# Editing a nanobody against a Shinella response regulator

The target is a response regulator from Shinella, or possibly one domain of it.

Target sequence: MRKVLVVEDEVLIRLTLVDALHEAGFDVLDTGSAEHAIEIINAQTIHLLFTDIQLPGKLTGLDLAHRVFERFPDAGIIVASGRIQPMSTDLPPAAKFFSKPFGFDEIIACFKGMNRP

Starting nanobody, numbered sequentially: QVQLVESGGGSVQPGESLRLSCQASGRISSLLNMAWYRQAPGKQRELVARINWGGVAEYGDSAWGRFTISRDNTRNTVYLQMTSLNVEDTAVYYCNGAGYSSGEKVERVEYWGRGTQVTVSS

Predicted complex (target, then binder):
């Protein structure tokens, strides 16, 4: 069972996505900040990341995405934003970008297509 | 804020090698992309090489097969290894860094160093 880290500061969006991912068969961890997410990835392995770009604190979701890629090069990464369109060079290799609003089914389908044996 | 300081420039003969370094100070996360540009007298500034945080590099035509960009994220440093230098490589070489500001307004930001002179002459 693949472990997804969901990083989103808007509680309703975060918990709804967590519920949808649980129902789709993923093991899900969640947090509202990049700093706490970094503590999580330092303590355990994750296979998939969902992160919003705009997060509270000193780090963005783009910063987090690159740190996840450094630590887990095979991890699937989705980056989302409602205000920013990142350049492809702003993302780790093979990361996917979704503009808000997005369908939770789109996120789930994207994750199911990643790291398939 | 980020400050970029170049070093490693100088005078060399054709065929020789130089290694440029750019030390960044300040917020690491704002430097998702780092690059080297150059400008010869009377010419437009042109991209030499660019590298993202994950180490994926892109090269301009001027660097074709002769130059290698790399970065050390723990030292906040980007390098340009230049080999087989020729007179046409004479220019001021500029370090460039780009990323995003954090906090309530996440915006793309860009920083430039003041440049280092590379002179190739016989």
């Amino acid at each position: 069972m693949r472990k997804v880290l969901v990083v989103e500061d808007e509680v309703l969006i975060r918990l709804t996505l967590v519920d949808a991912l649980h129902e789709a068969g993923f093991d899900v961890l969640d947090t509202g900040s990049a700093e706490h997410a970094i503590e999580i990835i330092n303590a355990q392995t994750i296979h998939l990341l969902f992160t919003d770009i705009q997060l509270p604190g000193k780090l963005t979701g783009l910063d987090l995405a690159h740190r996840v890629f450094e630590r887990f090069p095979d991890a699937g990464i989705i980056v989302a934003s409602g205000r920013i369109q990142p350049m492809s060079t702003d993302l780790p290799p093979a990361a996917k970008f979704f503009s808000k609003p997005f369908g939770f089914d789109e996120i789930i389908a994207c994750f199911k297509g990643m790291n398939r044996p | 804020q980020v400050q970029l300081v170049e070093s490693g420039g100088g005078s060399v003969q054709p065929g020789e090698s130089l290694r440029l370094s750019c030390q960044a100070s300040g917020r690491i996360s704002s430097l998702l992309n780092m690059a080297w540009y150059r400008q010869a007298p009377g010419k437009q500034r042109e991209l030499v090489a660019r590298i993202n945080w994950g180490g994926v590099a892109e090269y301009g035509d001027s660097a074709w097969g002769r130059f290698t960009i790399s970065r050390d994220n723990t030292r906040n440093t980007v390098y340009l290894q230049m080999t087989s230098l020729n007179v046409e490589d004479t220019a001021v070489y500029y370090c460039n860094g780009a990323g995003y500001s954090s906090g309530e307004k996440v915006e793309r930001v860009e920083y430039w160093g003041r440049g280092t002179q590379v002179t190739v002459s016989s």

Every structure and outcome described here is a model prediction, not an experimental result.

## Round 1: R108K

The starting nanobody is the first reference. Its R108, in CDR3, forms a salt bridge with target D90 and is edited to lysine.

The variant ranks about level, so the reference stays. K108 loses the bridge and only grazes target M87. Meanwhile, the backbones of binder G103 and V106 gain hydrogen bonds to target Q54, and binder K105 meets target R83, which may compensate.

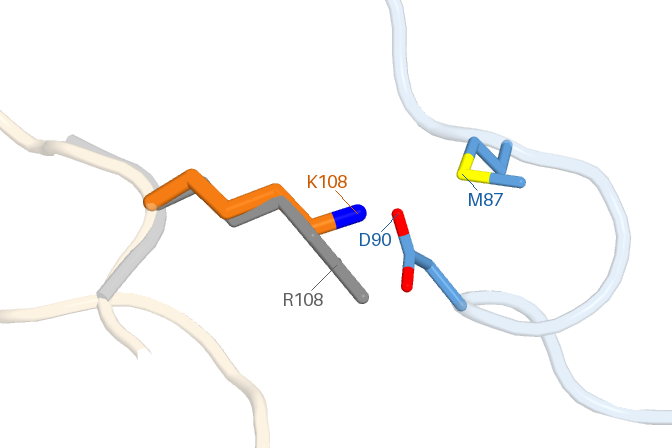
R108K beside target M87 and D90, with the old side chain gray, the new one orange and target residues blue. Each close-up shows one of several predicted models, with close polar atoms joined by dashes; the description keeps to bonds found in a majority of the models.

## Round 2: G103L

Binder G103, in CDR3, brushes target Q54, L55 and G57. The edit gives it a leucine side chain.

G103L is predicted to impair binding and is dropped. The variant has no reliable placement on the target; perhaps the loop needs glycine's flexibility or lacks room for leucine.

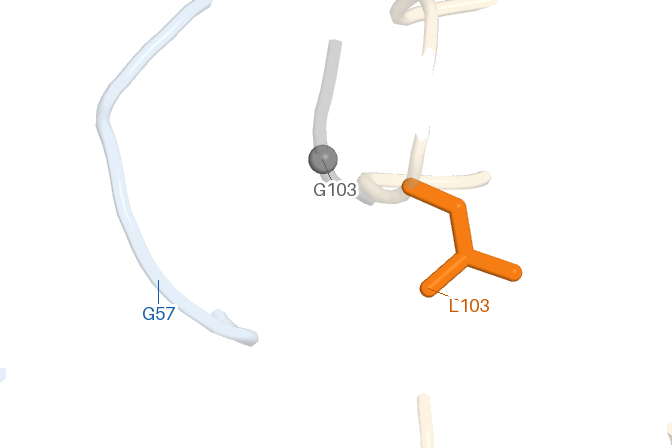
G103L near target G57.

## Round 3: L32I

In CDR1, binder L32 rests against L62 and H66 on a target helix. Isoleucine keeps its size and hydrophobicity but moves the branch closer to the backbone.

This design ranks far higher and becomes the reference. I32 touches target D63, H66 and D90. Binder N52 now meets target H66, while binder W53 and the S29 backbone reach target R67, although binder N33 and V106 lose some packing. The new shape probably seats CDR1 and CDR2 better along the helix.

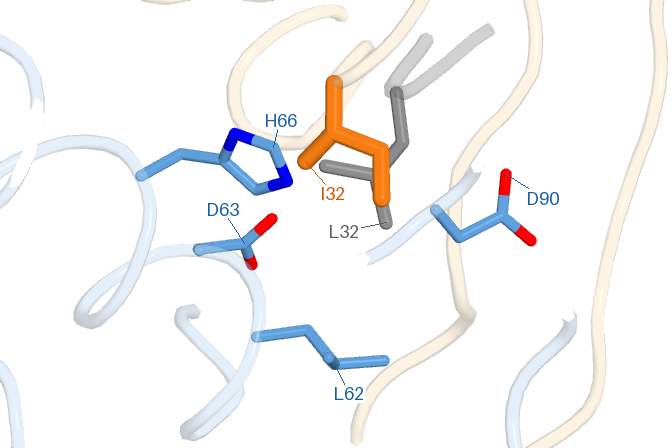
L32I among target L62, D63, H66 and D90.

## Round 4: Y100K

Binder Y100, in CDR3, lies against target L62, I84, P86 and D90, and hydrogen-bonds to D90 and the M87 backbone. Lysine takes its place.

The prediction is a large impairment of binding, and Y100 stays. No dependable complex emerges. Lysine could in principle pair with target D90, but it probably cannot replace a broad ring among hydrophobic neighbours.

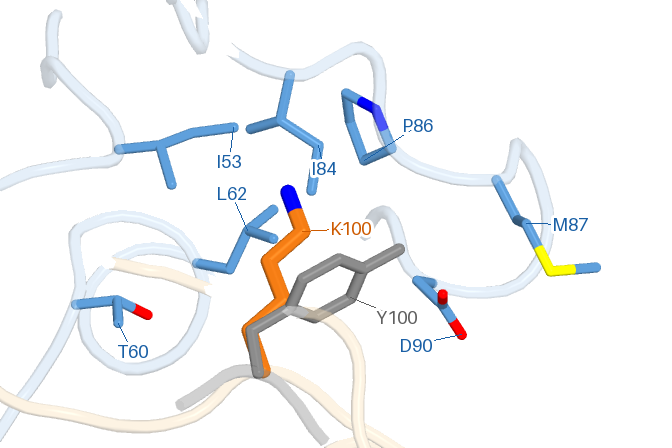
Y100K laid onto the earlier design's pose, with target residues including L62, I84, P86 and D90.

## Round 5: I32Q, E104L and E107L

Binder I32 touches target D63, H66 and D90. In CDR3, the E104 backbone hydrogen-bonds to target Q54 and R83, while E107 makes no lasting contact. The first becomes glutamine and both glutamates become leucine.

The combination ranks far lower and is discarded. Its position on the target is uncertain, and this round cannot separate added polarity in CDR1 from lost charge in CDR3.

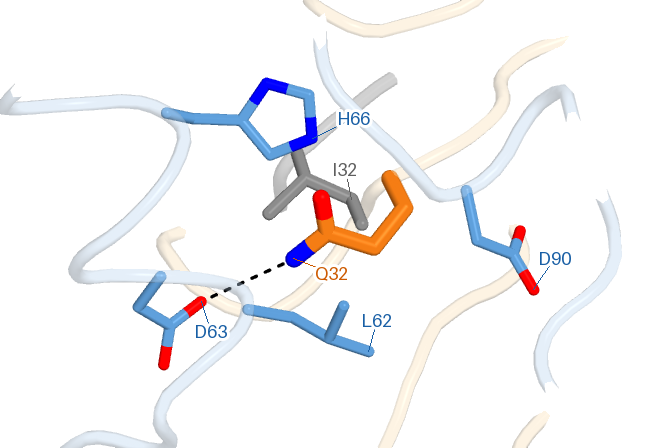
I32Q with target L62, D63, H66 and D90.

## Round 6: V56A, G99A and V106P

Binder V56, in CDR2, contacts target F69 and P93. In CDR3, G99 has no steady partner and V106 leans on target Q54 and I84. They become alanine, alanine and proline, respectively.

Together the edits are predicted to improve binding, and all enter the reference. A56 keeps the same partners, A99 still has none, and P106 meets target I53 and Q54. Binder S102 and G103 lose hydrogen bonds to target K58 and Q54. A stiffer CDR3 or a better fit at position 56 could be responsible, but no edit is isolated.

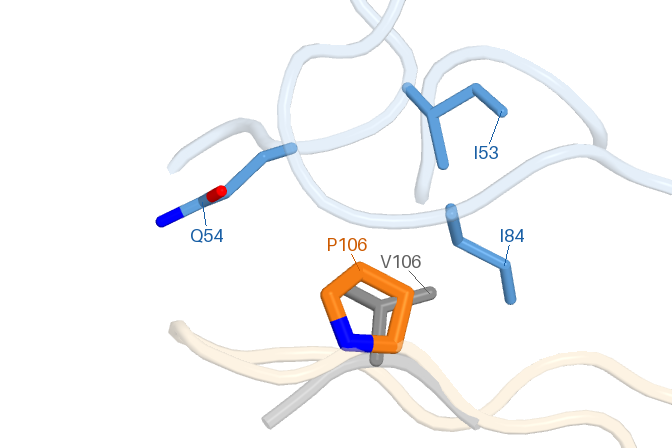
V106P beside target I53, Q54 and I84.

## Round 7: I32Q

Binder I32, now nestled against target H66 and D90, changes to glutamine on its own.

The variant falls far lower in rank and is set aside. With no trustworthy pose to inspect, the likely explanation is that a flexible, polar side chain cannot reproduce isoleucine's fit. This edit alone could account for round 5.

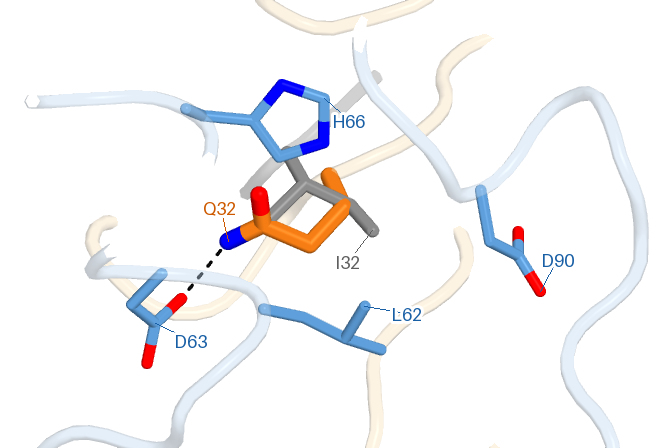
I32Q near target L62, D63, H66 and D90.

## Round 8: N33R, Y100D and R108K

All three binder residues engage target D90: N33 in CDR1 and Y100 by hydrogen bonds, R108 by a salt bridge. N33 also bonds to the target T89 backbone, while Y100 covers its hydrophobic patch and R108 touches target M87.

Predicted binding is severely impaired, so the reference is unchanged. The complex is not reliably modelled. Y100D is a plausible culprit, since it removes the ring and puts negative charge near target D90, but the other edits may contribute.

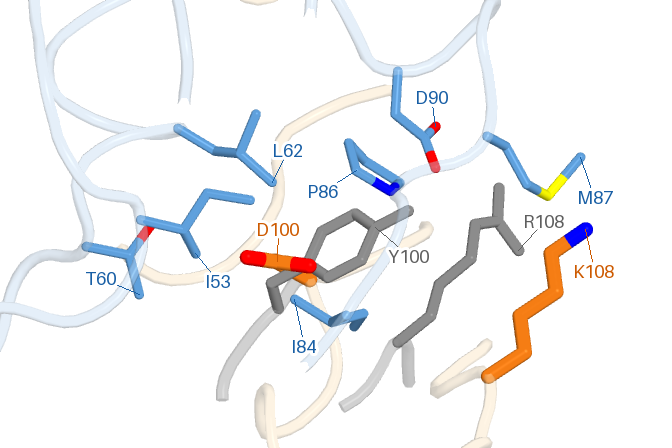
Y100D and R108K laid onto the earlier design's pose, with target residues including L62, I84, M87 and D90.

## Round 9: S30T

Binder S30, in CDR1, hydrogen-bonds to target D63. Threonine retains the hydroxyl and adds a methyl group.

S30T ranks higher and is carried forward. T30 sits against target D63 and hydrogen-bonds to R67, one helical turn along. The methyl group probably adds packing while the hydroxyl finds a new partner.

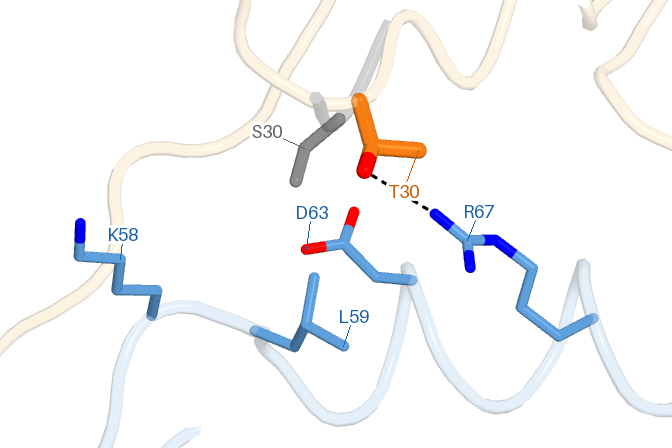
S30T with target K58, L59, D63 and R67.

## Round 10: P106V

Binder P106, which contacts target I53 and Q54, reverts to valine.

Predicted binding is essentially unchanged, and the reference keeps proline. V106 holds both partners and adds target I84, and the hydrogen bonds from binder S102 and G103 return. More contacts therefore need not mean a higher rank. The gain in round 6 probably owes more to V56A, G99A or both.

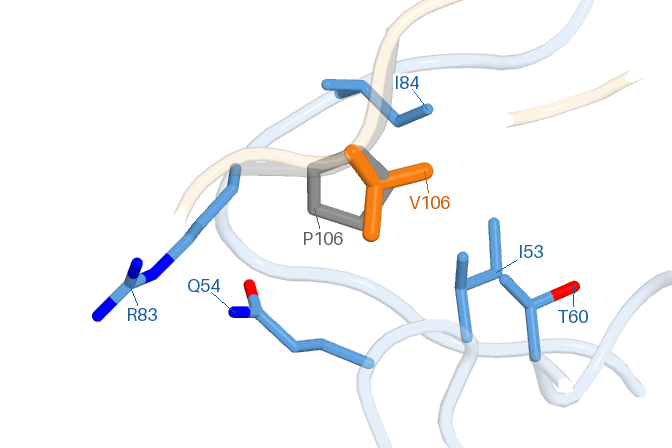
P106V among target I53, Q54, T60, R83 and I84.

## Round 11: I32G

Glycine removes the side chain that binder I32 sets against target H66 and D90.

The edit is predicted to impair binding greatly and is not kept. The nanobody finds no well-defined position, plausibly because glycine leaves a gap and loosens CDR1.

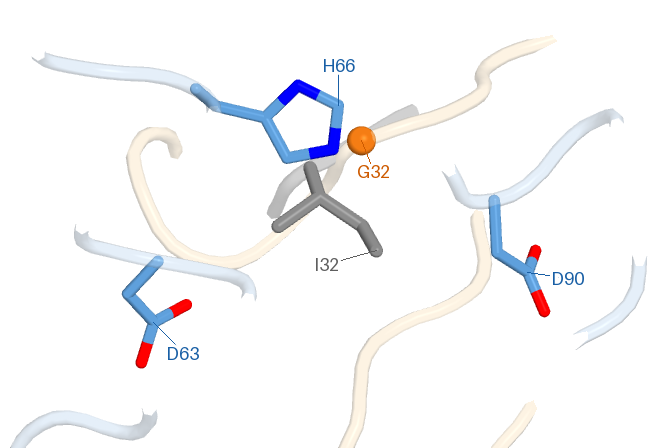
I32G beside target D63, H66 and D90.

## Round 12: S29F, N33T and A56G

Binder S29 has no persistent contact in this reference. N33 hydrogen-bonds to target D90 and the T89 backbone, and A56 touches target F69 and P93.

With all three edited, the design ranks lower and is dropped. F29 finds no partner, T33 keeps only the D90 bond, and G56 loses its contacts, though binder I32 gains target L62. Either loss could explain the decline, and an effect of F29 is not excluded.

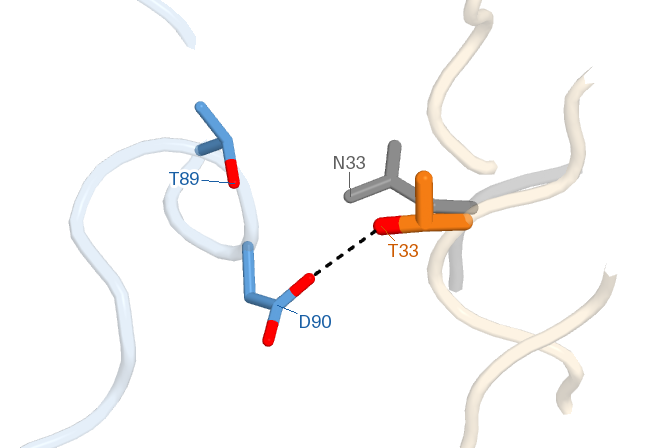
N33T with target T89 and D90.

## Round 13: N52E

Binder N52, in CDR2, lies against target H66. Glutamate is longer and negatively charged.

A much lower rank follows, so N52 remains. The variant cannot be placed with confidence; the extra length or a partly buried charge may be the problem.

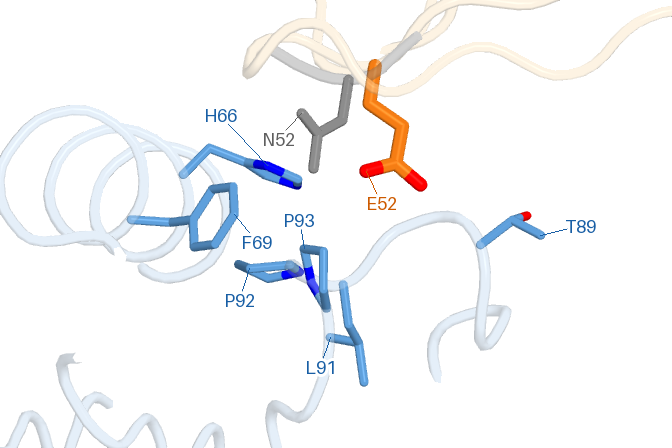
N52E near target H66, F69, T89 and L91 to P93.

## Round 14: R50H, Y100K and R108S

Binder R50, in CDR2, only skims target T89. Y100 spans target L62, I84, P86, M87 and D90, while R108 touches M87 and pairs with D90.

This set ranks far lower and is rejected. Its binding geometry is unresolved. Y100K alone had a similar effect in round 4, so little can be inferred about the other edits.

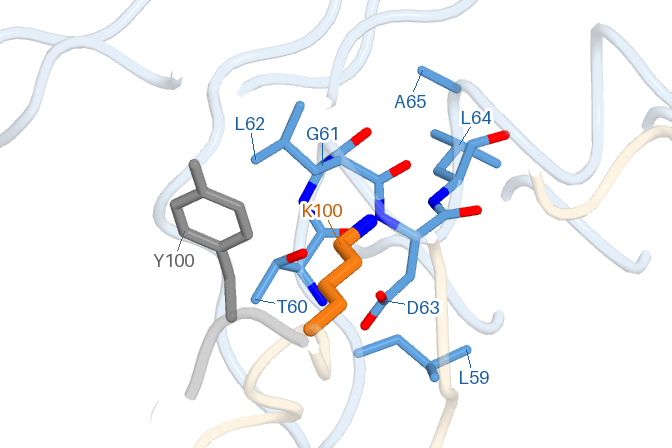
Y100K laid onto the earlier design's pose, with target L59 through A65.

## Round 15: Y100S

Binder Y100 combines ring packing against target L62, I84 and P86 with hydrogen bonds to M87 and D90. Serine offers a hydroxyl without the ring.

Binding is predicted to be strongly impaired, and tyrosine is retained. No convincing pose results. Serine is probably too short either to cover the patch or to put its hydroxyl where tyrosine's was.

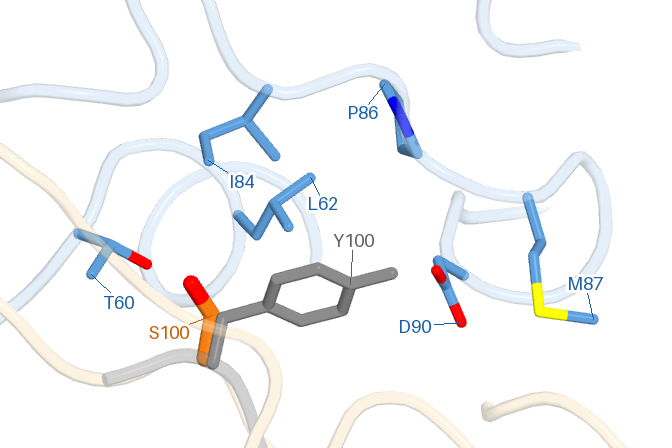
Y100S among target T60, L62, I84, P86, M87 and D90.

## Round 16: G54D, S101I and G103S

These binder residues make only glancing contacts: G54 in CDR2 with target F69 and E70, and S101 and G103 in CDR3 with target T60 and Q54, respectively. Each edit adds bulk.

The variant ranks far below the reference, which stands. Its placement is unreliable. Repulsion between binder D54 and target E70, crowding or altered loop shape could each contribute.

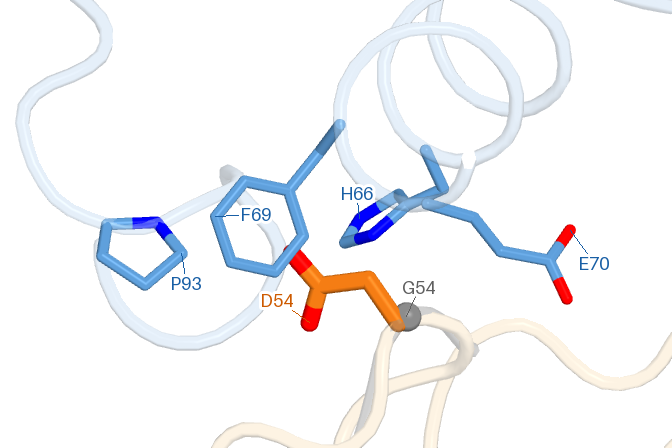
G54D laid onto the earlier design's pose, near target H66, F69, E70 and P93.

## Round 17: R108Y

Binder R108, resting on target M87 and salt-bridged to D90, becomes a neutral, aromatic tyrosine.

R108Y is predicted to impair binding sharply and is discarded. The model cannot settle on a complex. Lysine lost the bridge without penalty in the starting design, so positive charge or a slender, flexible shape may matter more than the bridge itself.

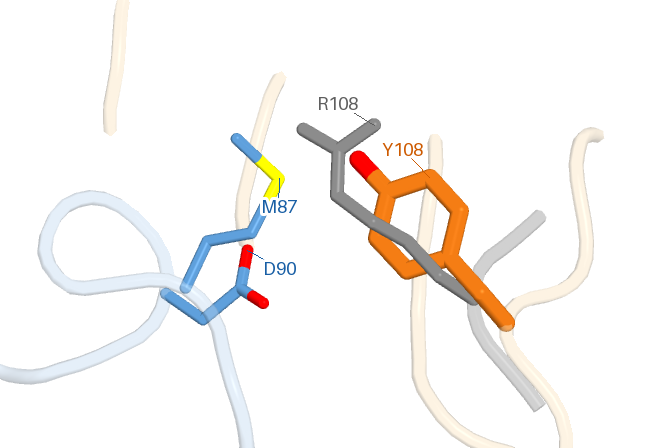
R108Y beside target M87 and D90.

## Round 18: I32R

Arginine replaces binder I32 against target H66 and D90, bringing a positive charge near acidic target residues.

The design ranks far lower, leaving the reference as it is. No credible pose appears. As with glutamine and glycine, the likely cause is the loss of a compact hydrophobic fit, which charge does not make up for.

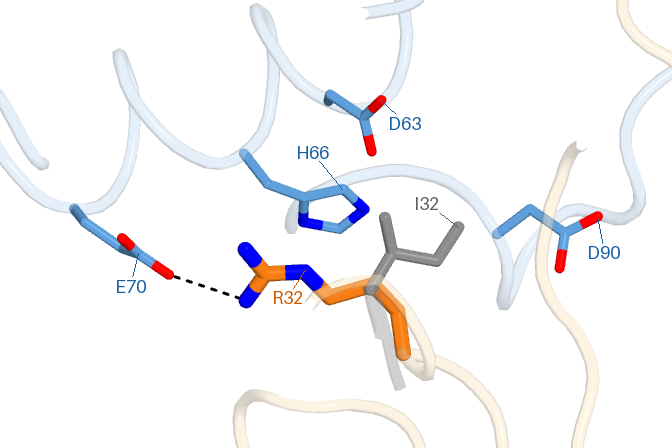
I32R with target D63, H66, E70 and D90.

## What this target wants from a binder

The best design is the round 9 reference, carrying S30T, L32I, V56A, G99A and V106P. It ranks far higher than the start, and its interface is confidently predicted.

Final sequence: QVQLVESGGGSVQPGESLRLSCQASGRISTLINMAWYRQAPGKQRELVARINWGGAAEYGDSAWGRFTISRDNTRNTVYLQMTSLNVEDTAVYYCNGAAYSSGEKPERVEYWGRGTQVTVSS

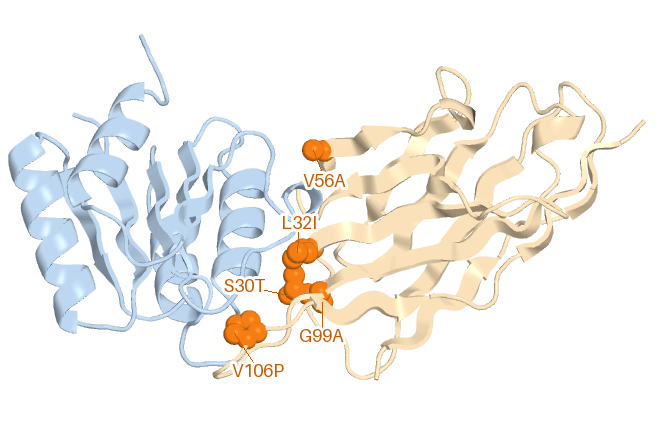
The final complex, with the target pale blue, the binder pale orange and side chains that differ from the start as orange spheres.

The predictions favor two anchors on the binder. Position 32 wants a compact, branched hydrophobic side chain against target H66 and D90, with isoleucine well ahead of leucine. Position 100 wants tyrosine, whose ring covers target L62, I84 and P86 while the residue hydrogen-bonds to M87 and D90.

Around these, the predictions favor threonine at binder position 30, facing target D63 and R67, and neutral N52 against target H66. Binder N33 and R108 add polar contacts to target D90, although lysine at 108 is tolerated in the starting design. Binder W53 lies along target H66, R67 and E70 but is never varied. Alanine at 56 suffices to reach target F69 and P93, and position 106 accepts proline or valine.

The models argue against glutamine, glycine or arginine at binder position 32, replacing Y100 with a non-aromatic polar residue, glutamate at 52, leucine at 103 and tyrosine at 108. Across these rounds, the predicted gains come from modest changes in shape that leave charge alone.